# Side-chain swaps in a minibinder for L-2-amino-thiazoline-4-carboxylic acid hydrolase

The target is L-2-amino-thiazoline-4-carboxylic acid hydrolase from Halioglobus sp. HI00S01.

Target sequence: MEALLLPNQKAIRWGTKIMLALSRDPMNSLVNYSSKKIPAMYGRVFAFEEQRIGENTYTMRVTKCFYHEFFKAQGEPHLTQLFCEWDRNWIEPISVRKHRVRFTRLETIASGGSCCPFTFHRVT

Starting binder sequence: SRQEALRVAINALDRDLNRLDELIDVLERYLKDHPDDENAKDYAFHYERMKVIYAAARQVYLEMKANQ

Predicted starting complex, target first:
Amino acid sequence: MEALLLPNQKAIRWGTKIMLALSRDPMNSLVNYSSKKIPAMYGRVFAFEEQRIGENTYTMRVTKCFYHEFFKAQGEPHLTQLFCEWDRNWIEPISVRKHRVRFTRLETIASGGSCCPFTFHRVT
Amino acid sequence: SRQEALRVAINALDRDLNRLDELIDVLERYLKDHPDDENAKDYAFHYERMKVIYAAARQVYLEMKANQ
């Protein structure tokens, strides 16, 4: 799975590292990107629900995943996982030590969950 | 066997890449006549993104198959 990401892995990983290093508030930058740019870019074939818990926790829940719907229709629902693993390119650069942000995604639609909860925690 | 599993995976990716090419062709022709259809633009964006990710996965499997 890690090798599947090699052609684009460095560009995405370095771009994420640079954006976070230049950000005055990495948590806010990640939240703004998730709340504003992701829904606009992904469009109506995805469905999203936002949740804020206190001042330090933000979740963007993917409740409809176009990729999973496509692979289910092809009889290959397990292939959605490739796209879930692709997300590691922007997830893994997020560092508690450097950015004071912890990312979690405890389930995915591809793994049988009801949603994909992309959660950012500000570590104080 | 490892070689058999890789062959099956590559064949599945090739089938899906061919399907994506067909869908993109249909959408491109449709969008010439319906340039304001935002839903069709969303489909095209995601089909192209799927192609990129599938092609990357296919290339990795080919390299694994070639390396004994």

Every structure here is computed, and every binding outcome is inferred from those models rather than measured.

## Candidate 1: Arg19Gln and Met64Trp

Binder Arg19, in helix 1, only grazes target Gln74, while binder Met64, in helix 2, has no consistent partner on the target. Once both swaps are in the sequence, predicted affinity is higher.

Gln19 hydrogen-bonds to target Gln74, whereas Trp64 makes no lasting contact. The pairing of two amides is a plausible source of the gain, though a double swap cannot establish that. Both swaps carry forward into the incumbent, the best design so far.

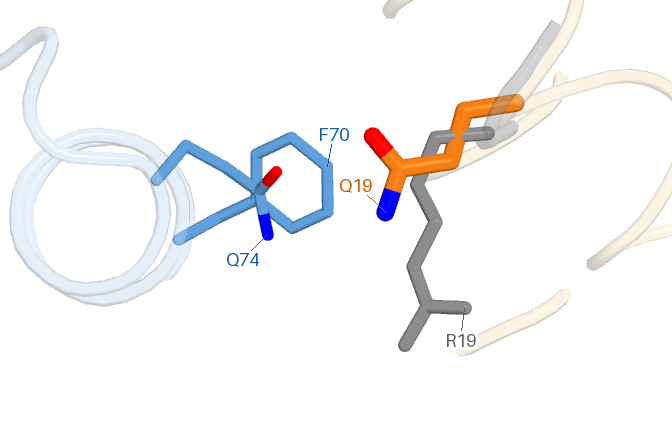
Arg19Gln, with the old side chain in gray, the new one in orange, and target Phe70 and Gln74 in blue. These views use one predicted model apiece and draw its polar contacts as dashes; some don't hold up in repeat predictions, and the text doesn't count them.

## Candidate 2: Gln19Arg

Binder Gln19, hydrogen-bonded to target Gln74, returns to arginine while Trp64 stays. This variant is predicted to bind worse and is dropped.

Arg19 now both hydrogen-bonds to Gln74 and rests against it, so the contacts do not explain the loss. The comparison does isolate position 19, where glutamine is preferred.

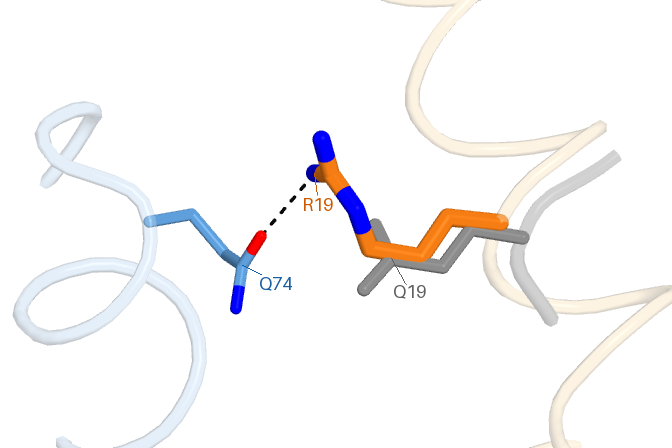
Gln19Arg beside target Gln74.

## Candidate 3: Val8Ala and Ala57Thr

Binder Val8, in helix 1, has no regular target contact, and Ala57, in helix 2, sits against target Leu82. Applied to the incumbent, the pair is neutral for predicted binding.

Ala8 remains off the interface, and Thr57 keeps the Leu82 contact. Unchanged partners are consistent with a tie, which leaves the incumbent in place.

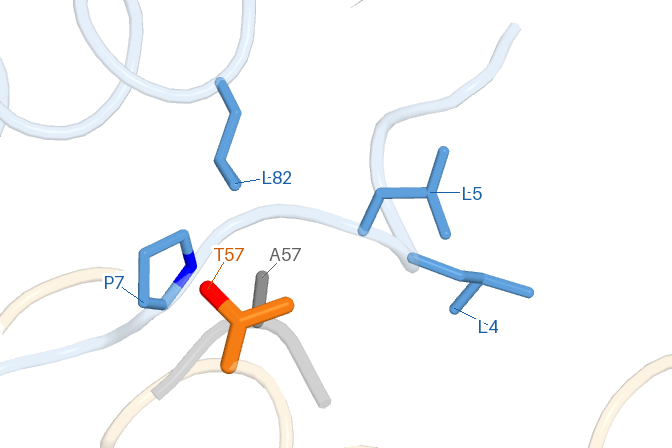
Ala57Thr among target Leu4, Leu5, Pro7 and Leu82.

## Candidate 4: Tyr43Lys and Tyr47Glu

In binder helix 2, Tyr43 lies against target Val45 and Phe66, and Tyr47 against target Phe66 and Phe70. This set of swaps underperforms the incumbent by a wide margin in the predictions.

The candidate has no reliable placement on the target. Charged groups are costly to bury against hydrocarbon, so they probably substitute poorly for rings on this patch, although the two effects cannot be separated.

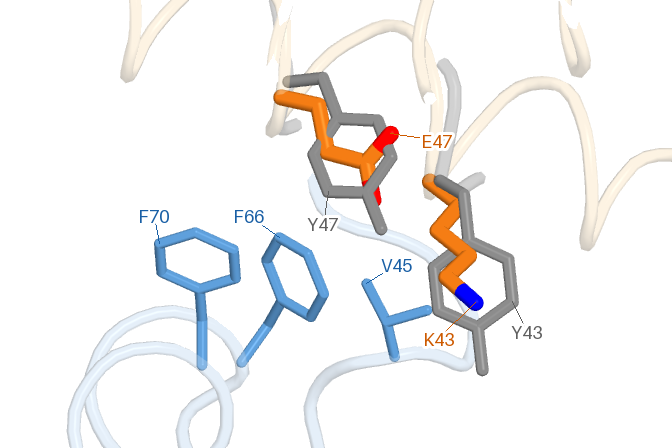
Tyr43Lys and Tyr47Glu with target Val45, Phe66 and Phe70.

## Candidate 5: Leu23Phe and Phe45Leu

Binder Leu23, in helix 1, brushes target Phe70, and binder Phe45, in helix 2, leans on target Met41. If these swaps are introduced, the predicted verdict for binding is severe impairment.

The complex is too uncertain to show new contacts. Added bulk at position 23, a missing ring at position 45, or both could be responsible.

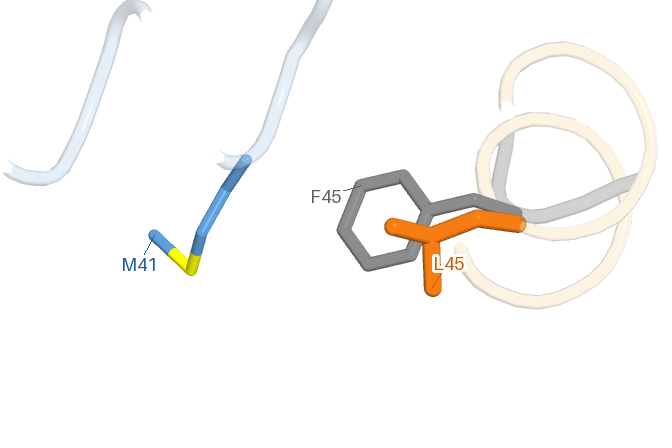
Phe45Leu near target Met41, with the variant overlaid on the earlier design's pose.

## Candidate 6: Ala57Thr

Binder Ala57, which touches target Leu82, now changes on its own. With threonine in the sequence, expected affinity is lower, and alanine stays.

Thr57 only skims target Pro7 and Leu82. Its hydroxyl may suit these nonpolar neighbors poorly, but the same swap ties when accompanied by Val8Ala, and the contacts do not reveal why that companion should matter.

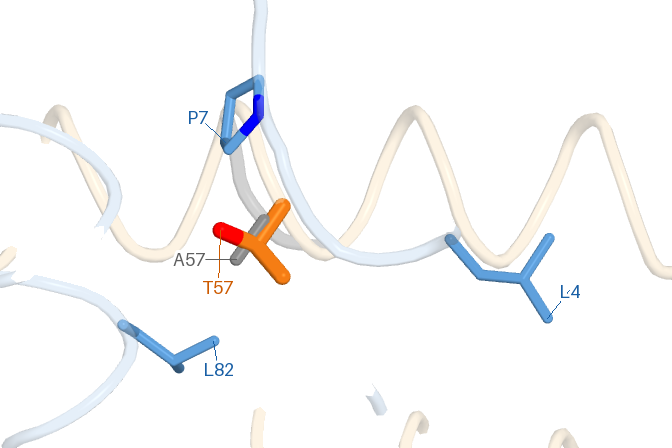
Ala57Thr alongside target Leu4, Pro7 and Leu82.

## Candidate 7: Asn39His

Asn39, in the loop between the binder's helices, makes glancing contact with target Arg44. Applied to the incumbent, the swap leaves modelled binding about the same and is not retained.

His39 finds no stable partner, which suggests that the original light touch contributes little.

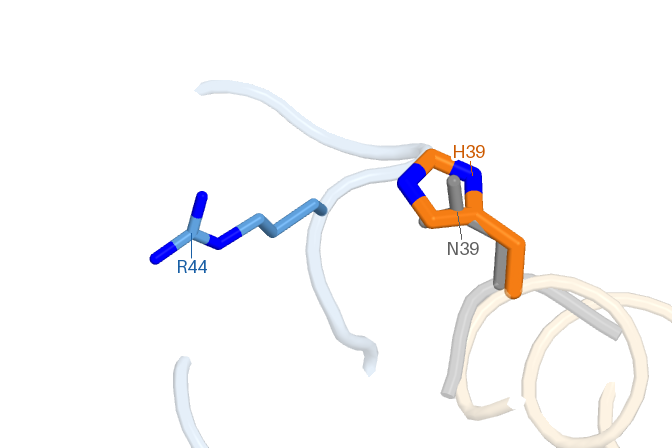
Asn39His near target Arg44.

## Candidate 8: Ala57Val

Binder Ala57, next to target Leu82, gains two methyl groups. In predicted binding, the candidate roughly matches the incumbent, so alanine remains.

Val57 rests on the same leucine and adds no partners. There seems to be room for a small branched side chain here, but no reward for the extra hydrocarbon.

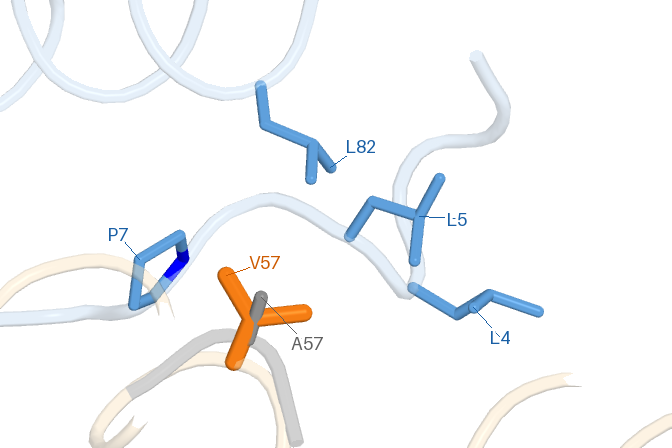
Ala57Val with target Leu4, Leu5, Pro7 and Leu82.

## Candidate 9: Tyr43Phe

Binder Tyr43 contacts target Val45 and Phe66, and this swap removes only its hydroxyl. If phenylalanine is introduced, binding is expected to suffer greatly.

No trustworthy bound arrangement emerges. The tyrosine shows no hydrogen bond to the target, so its contacts do not account for the size of the loss. Even a conservative swap needs checking.

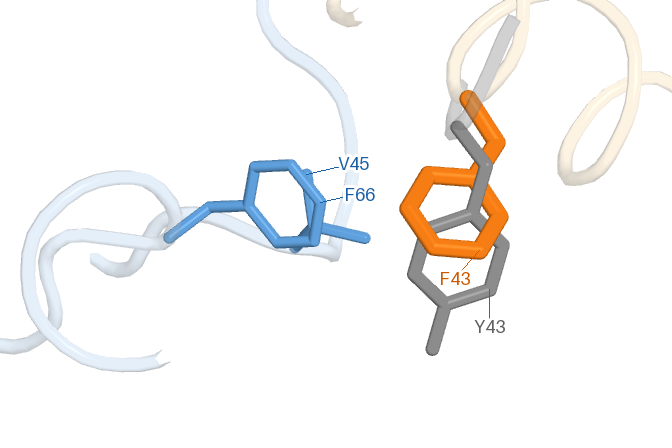
Tyr43Phe, superimposed on the earlier design's pose, beside target Val45 and Phe66.

## Candidate 10: Phe45Met

Binder Phe45, resting on target Met41, trades its ring for a flexible, sulfur-containing chain. The variant is predicted to bind far worse and is discarded.

Its position on the target is unresolved. Since this swap stands alone, hydrophobicity appears insufficient at position 45, and a broad, rigid surface may be part of the requirement.

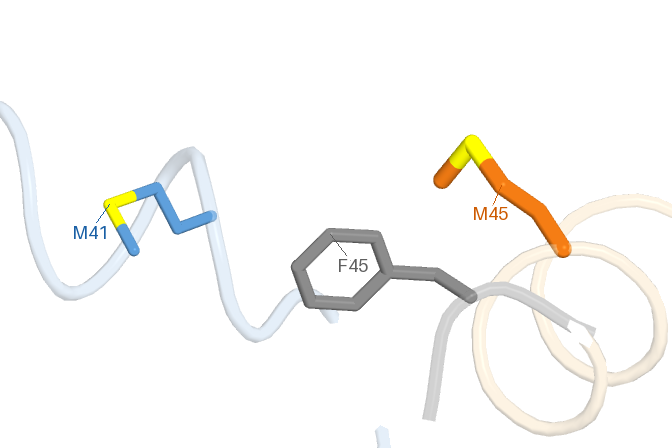
Phe45Met next to target Met41.

## Candidate 11: Tyr54Arg

Tyr54, in binder helix 2, nestles against target Phe71 and Phe83. Applied to the incumbent, the swap strongly favors predicted binding, and this candidate becomes the new incumbent.

Arg54 itself holds no steady contact, but the binder shifts on the target. Binder Asp16 leaves the like-charged target Glu76, hydrogen-bonds to target His78 and meets target Leu79. Binder Gln19 gains a hydrogen bond to Glu76, while binder Tyr47 loses touch with target Phe66 and Phe70.

The benefit is probably indirect: removing the ring may let helix 1 settle where its polar groups are better matched. A residue with attractive contacts can still hold a binder in a less favorable position.

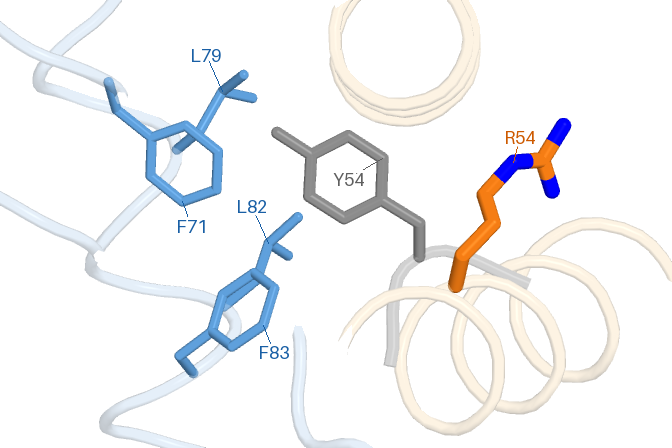
Tyr54Arg with target Phe71, Leu79, Leu82 and Phe83.

## Candidate 12: Phe45Trp

In the shifted incumbent, binder Phe45 lies against target Met41 and Tyr42. The tryptophan candidate about equals the incumbent in computed binding and is not adopted.

Trp45 keeps both partners. This fits a preference for a flat aromatic surface, with no evident benefit from enlarging it.

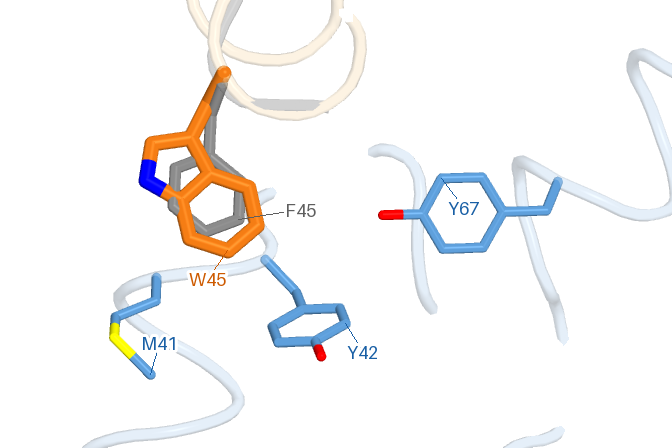
Phe45Trp near target Met41, Tyr42 and Tyr67.

## Candidate 13: Leu23Ile and Phe45Tyr

Binder Leu23 now sits among target Phe70, Phe71, Gln74 and Glu76, while binder Phe45 meets target Met41 and Tyr42. If both swaps are made, the computed verdict is a large impairment of binding.

No dependable complex is obtained. Isoleucine branches closer to the backbone and may fit poorly, or the new hydroxyl may be hard to accommodate. Neither swap is tested alone, so the cause stays open.

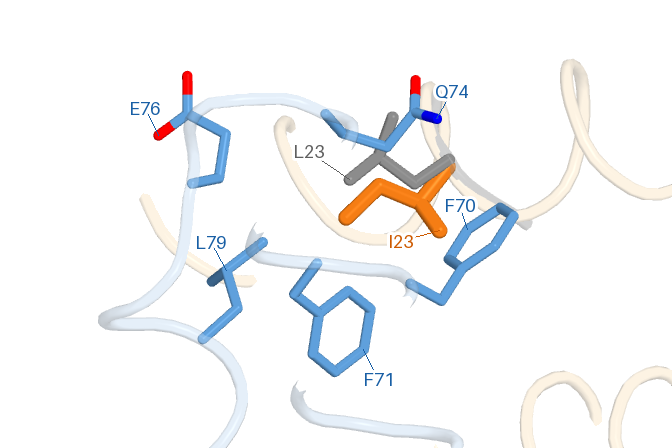
Leu23Ile among target Phe70, Phe71, Gln74, Glu76 and Leu79.

## Candidate 14: His46Ile and Arg49Leu

His46, in binder helix 2, hydrogen-bonds to the backbone of target Tyr42 and to target Tyr67, and fits against both as well as target Phe46 and Phe66. Binder Arg49 touches and hydrogen-bonds to the same two tyrosines. Once these swaps are in place, predicted affinity is much lower.

The binder cannot be placed with confidence. Neither new side chain can form hydrogen bonds, so loss of this polar network is a likely cause. Aromatic surroundings do not necessarily call for a purely hydrophobic partner.

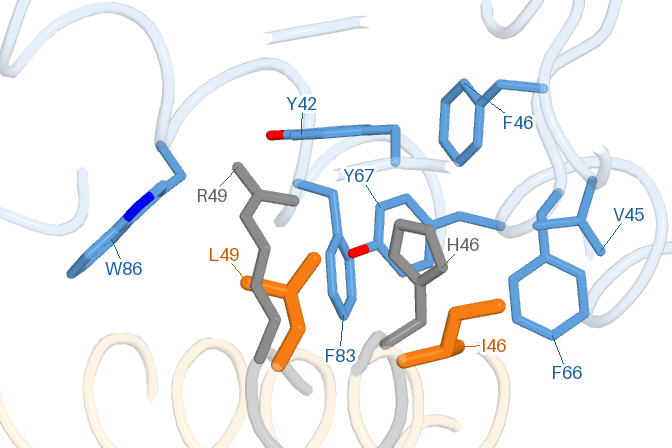
His46Ile and Arg49Leu, laid onto the earlier design's pose, with target residues including Tyr42, Phe46, Phe66 and Tyr67.

## Candidate 15: Asp42Tyr and Arg49Gln

Asp42, in binder helix 2, touches target Gly43 and Val45 and hydrogen-bonds to the backbone of target Arg44. Binder Arg49 engages target Tyr42 and Tyr67. The variant brings no clear gain or loss in predicted binding, and the incumbent stands.

The binder's new tyrosine lies along target Gly43, Arg44 and Val45 without the backbone bond. Gln49 scarcely reaches the target tyrosines, while binder Asn39 gains a hydrogen bond to Arg44. Gains may offset losses, or the lost bonds may matter little.

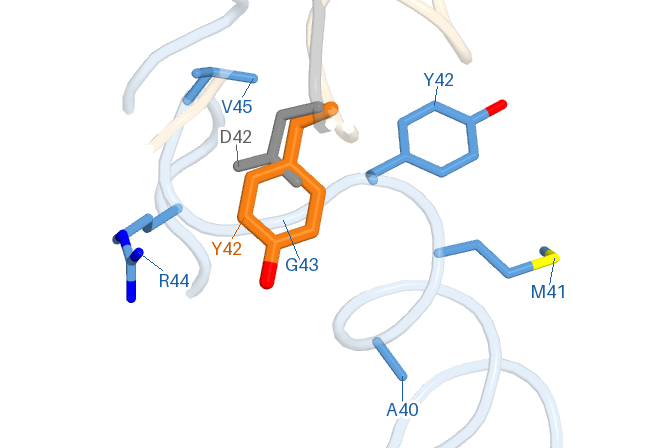
Asp42Tyr beside the target stretch from Ala40 to Val45.

## Candidate 16: Val60Ile

Val60, toward the end of binder helix 2, contacts target Leu5. Applied to the incumbent, the swap is essentially neutral for modelled binding, so valine stays.

Ile60 meets target Leu4 and Leu6 instead. One set of hydrophobic contacts on this loop seems about as useful as the other.

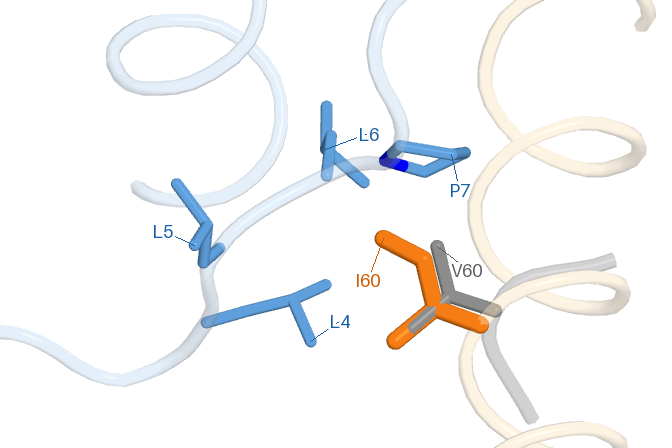
Val60Ile along target Leu4, Leu5, Leu6 and Pro7.

## Candidate 17: Arg49Phe and Trp64Lys

Binder Arg49 hydrogen-bonds to target Tyr42 and Tyr67, and binder Trp64 now rests on target Leu4. This pair of swaps is predicted to match the incumbent and is not carried forward.

Phe49 joins target Tyr67, Phe83 and Trp86, and Lys64 still touches Leu4. Binder Ile53 gains target Leu82, but binder Leu20 loses Phe83, and binder Val52 and Ala56 lose Trp86. New aromatic packing may balance those losses. Two ties without Arg49 also point toward His46 as the more sensitive position in candidate 14, without proving it.

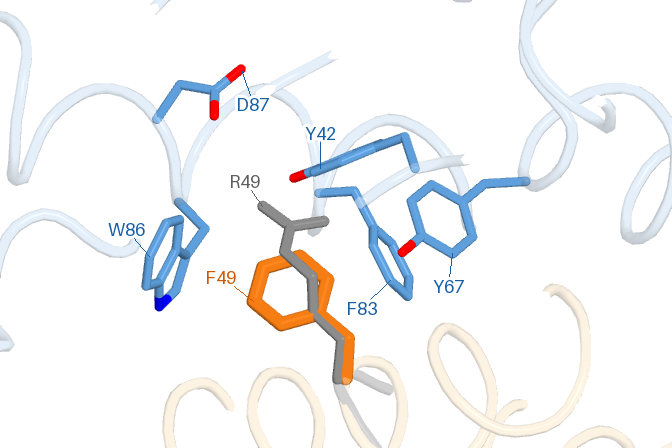
Arg49Phe with target Tyr42, Tyr67, Phe83, Trp86 and Asp87.

## Candidate 18: Leu27Asn and Phe45Val

Leu27, in binder helix 1, lies against target Phe66, and binder Phe45 against target Met41 and Tyr42. If both swaps are introduced, predicted binding is sharply impaired.

The bound geometry is too doubtful to interpret. Asparagine brings a polar amide to a nonpolar contact, and valine offers far less surface than a ring, so either could contribute.

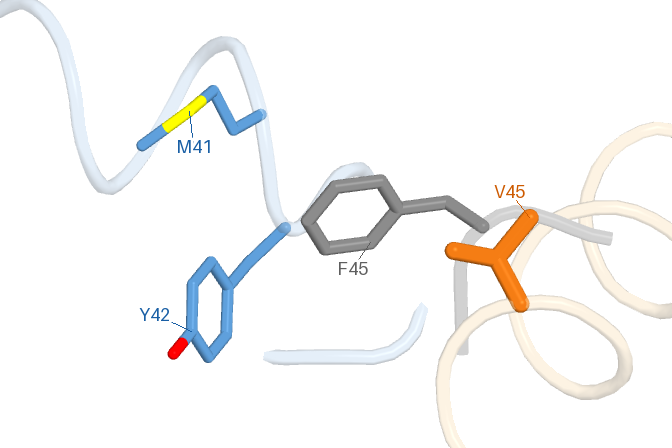
Phe45Val, overlaid on the earlier design's pose, near target Met41 and Tyr42.

## What this target wants from a binder

The best design overall is candidate 11, carrying Arg19Gln, Tyr54Arg and Met64Trp. It is predicted to bind far better than the start, with a confidently modelled interface.

Final binder sequence: SRQEALRVAINALDRDLNQLDELIDVLERYLKDHPDDENAKDYAFHYERMKVIRAAARQVYLEWKANQ

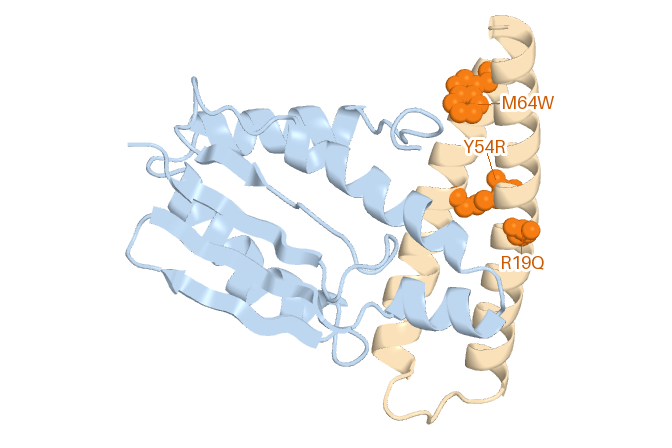
The final complex, with the target in pale blue, the binder in pale orange, and side chains that differ from the start as orange spheres.

The predictions favor hydrophobic coverage of the target's aromatic surface: Phe66, Tyr67, Phe70, Phe71, Phe83 and Trp86. Binder Leu20, Leu23, Leu27, Met50 and Ile53 supply much of it, judging by contacts, since none is swapped alone. Nearby, the models favor tyrosine at binder position 43 and phenylalanine or tryptophan at 45, with binder His46 as a probable hydrogen-bonding anchor.

At the polar edge, the favored arrangement pairs binder Gln19 with target Glu76 and His78, and keeps binder Asp16 near His78 and away from Glu76. It appears when arginine replaces tyrosine at binder position 54. Binder positions 39, 42, 49, 57, 60 and 64 accept some alternatives, alone or in pairs, without predicted gain.

The predictions argue most directly against Tyr43Phe and Phe45Met. With less certainty about the individual swaps, they also discourage charging binder positions 43 and 47 together, altering Leu23 or Leu27 along with Phe45, and making both His46 and Arg49 aliphatic.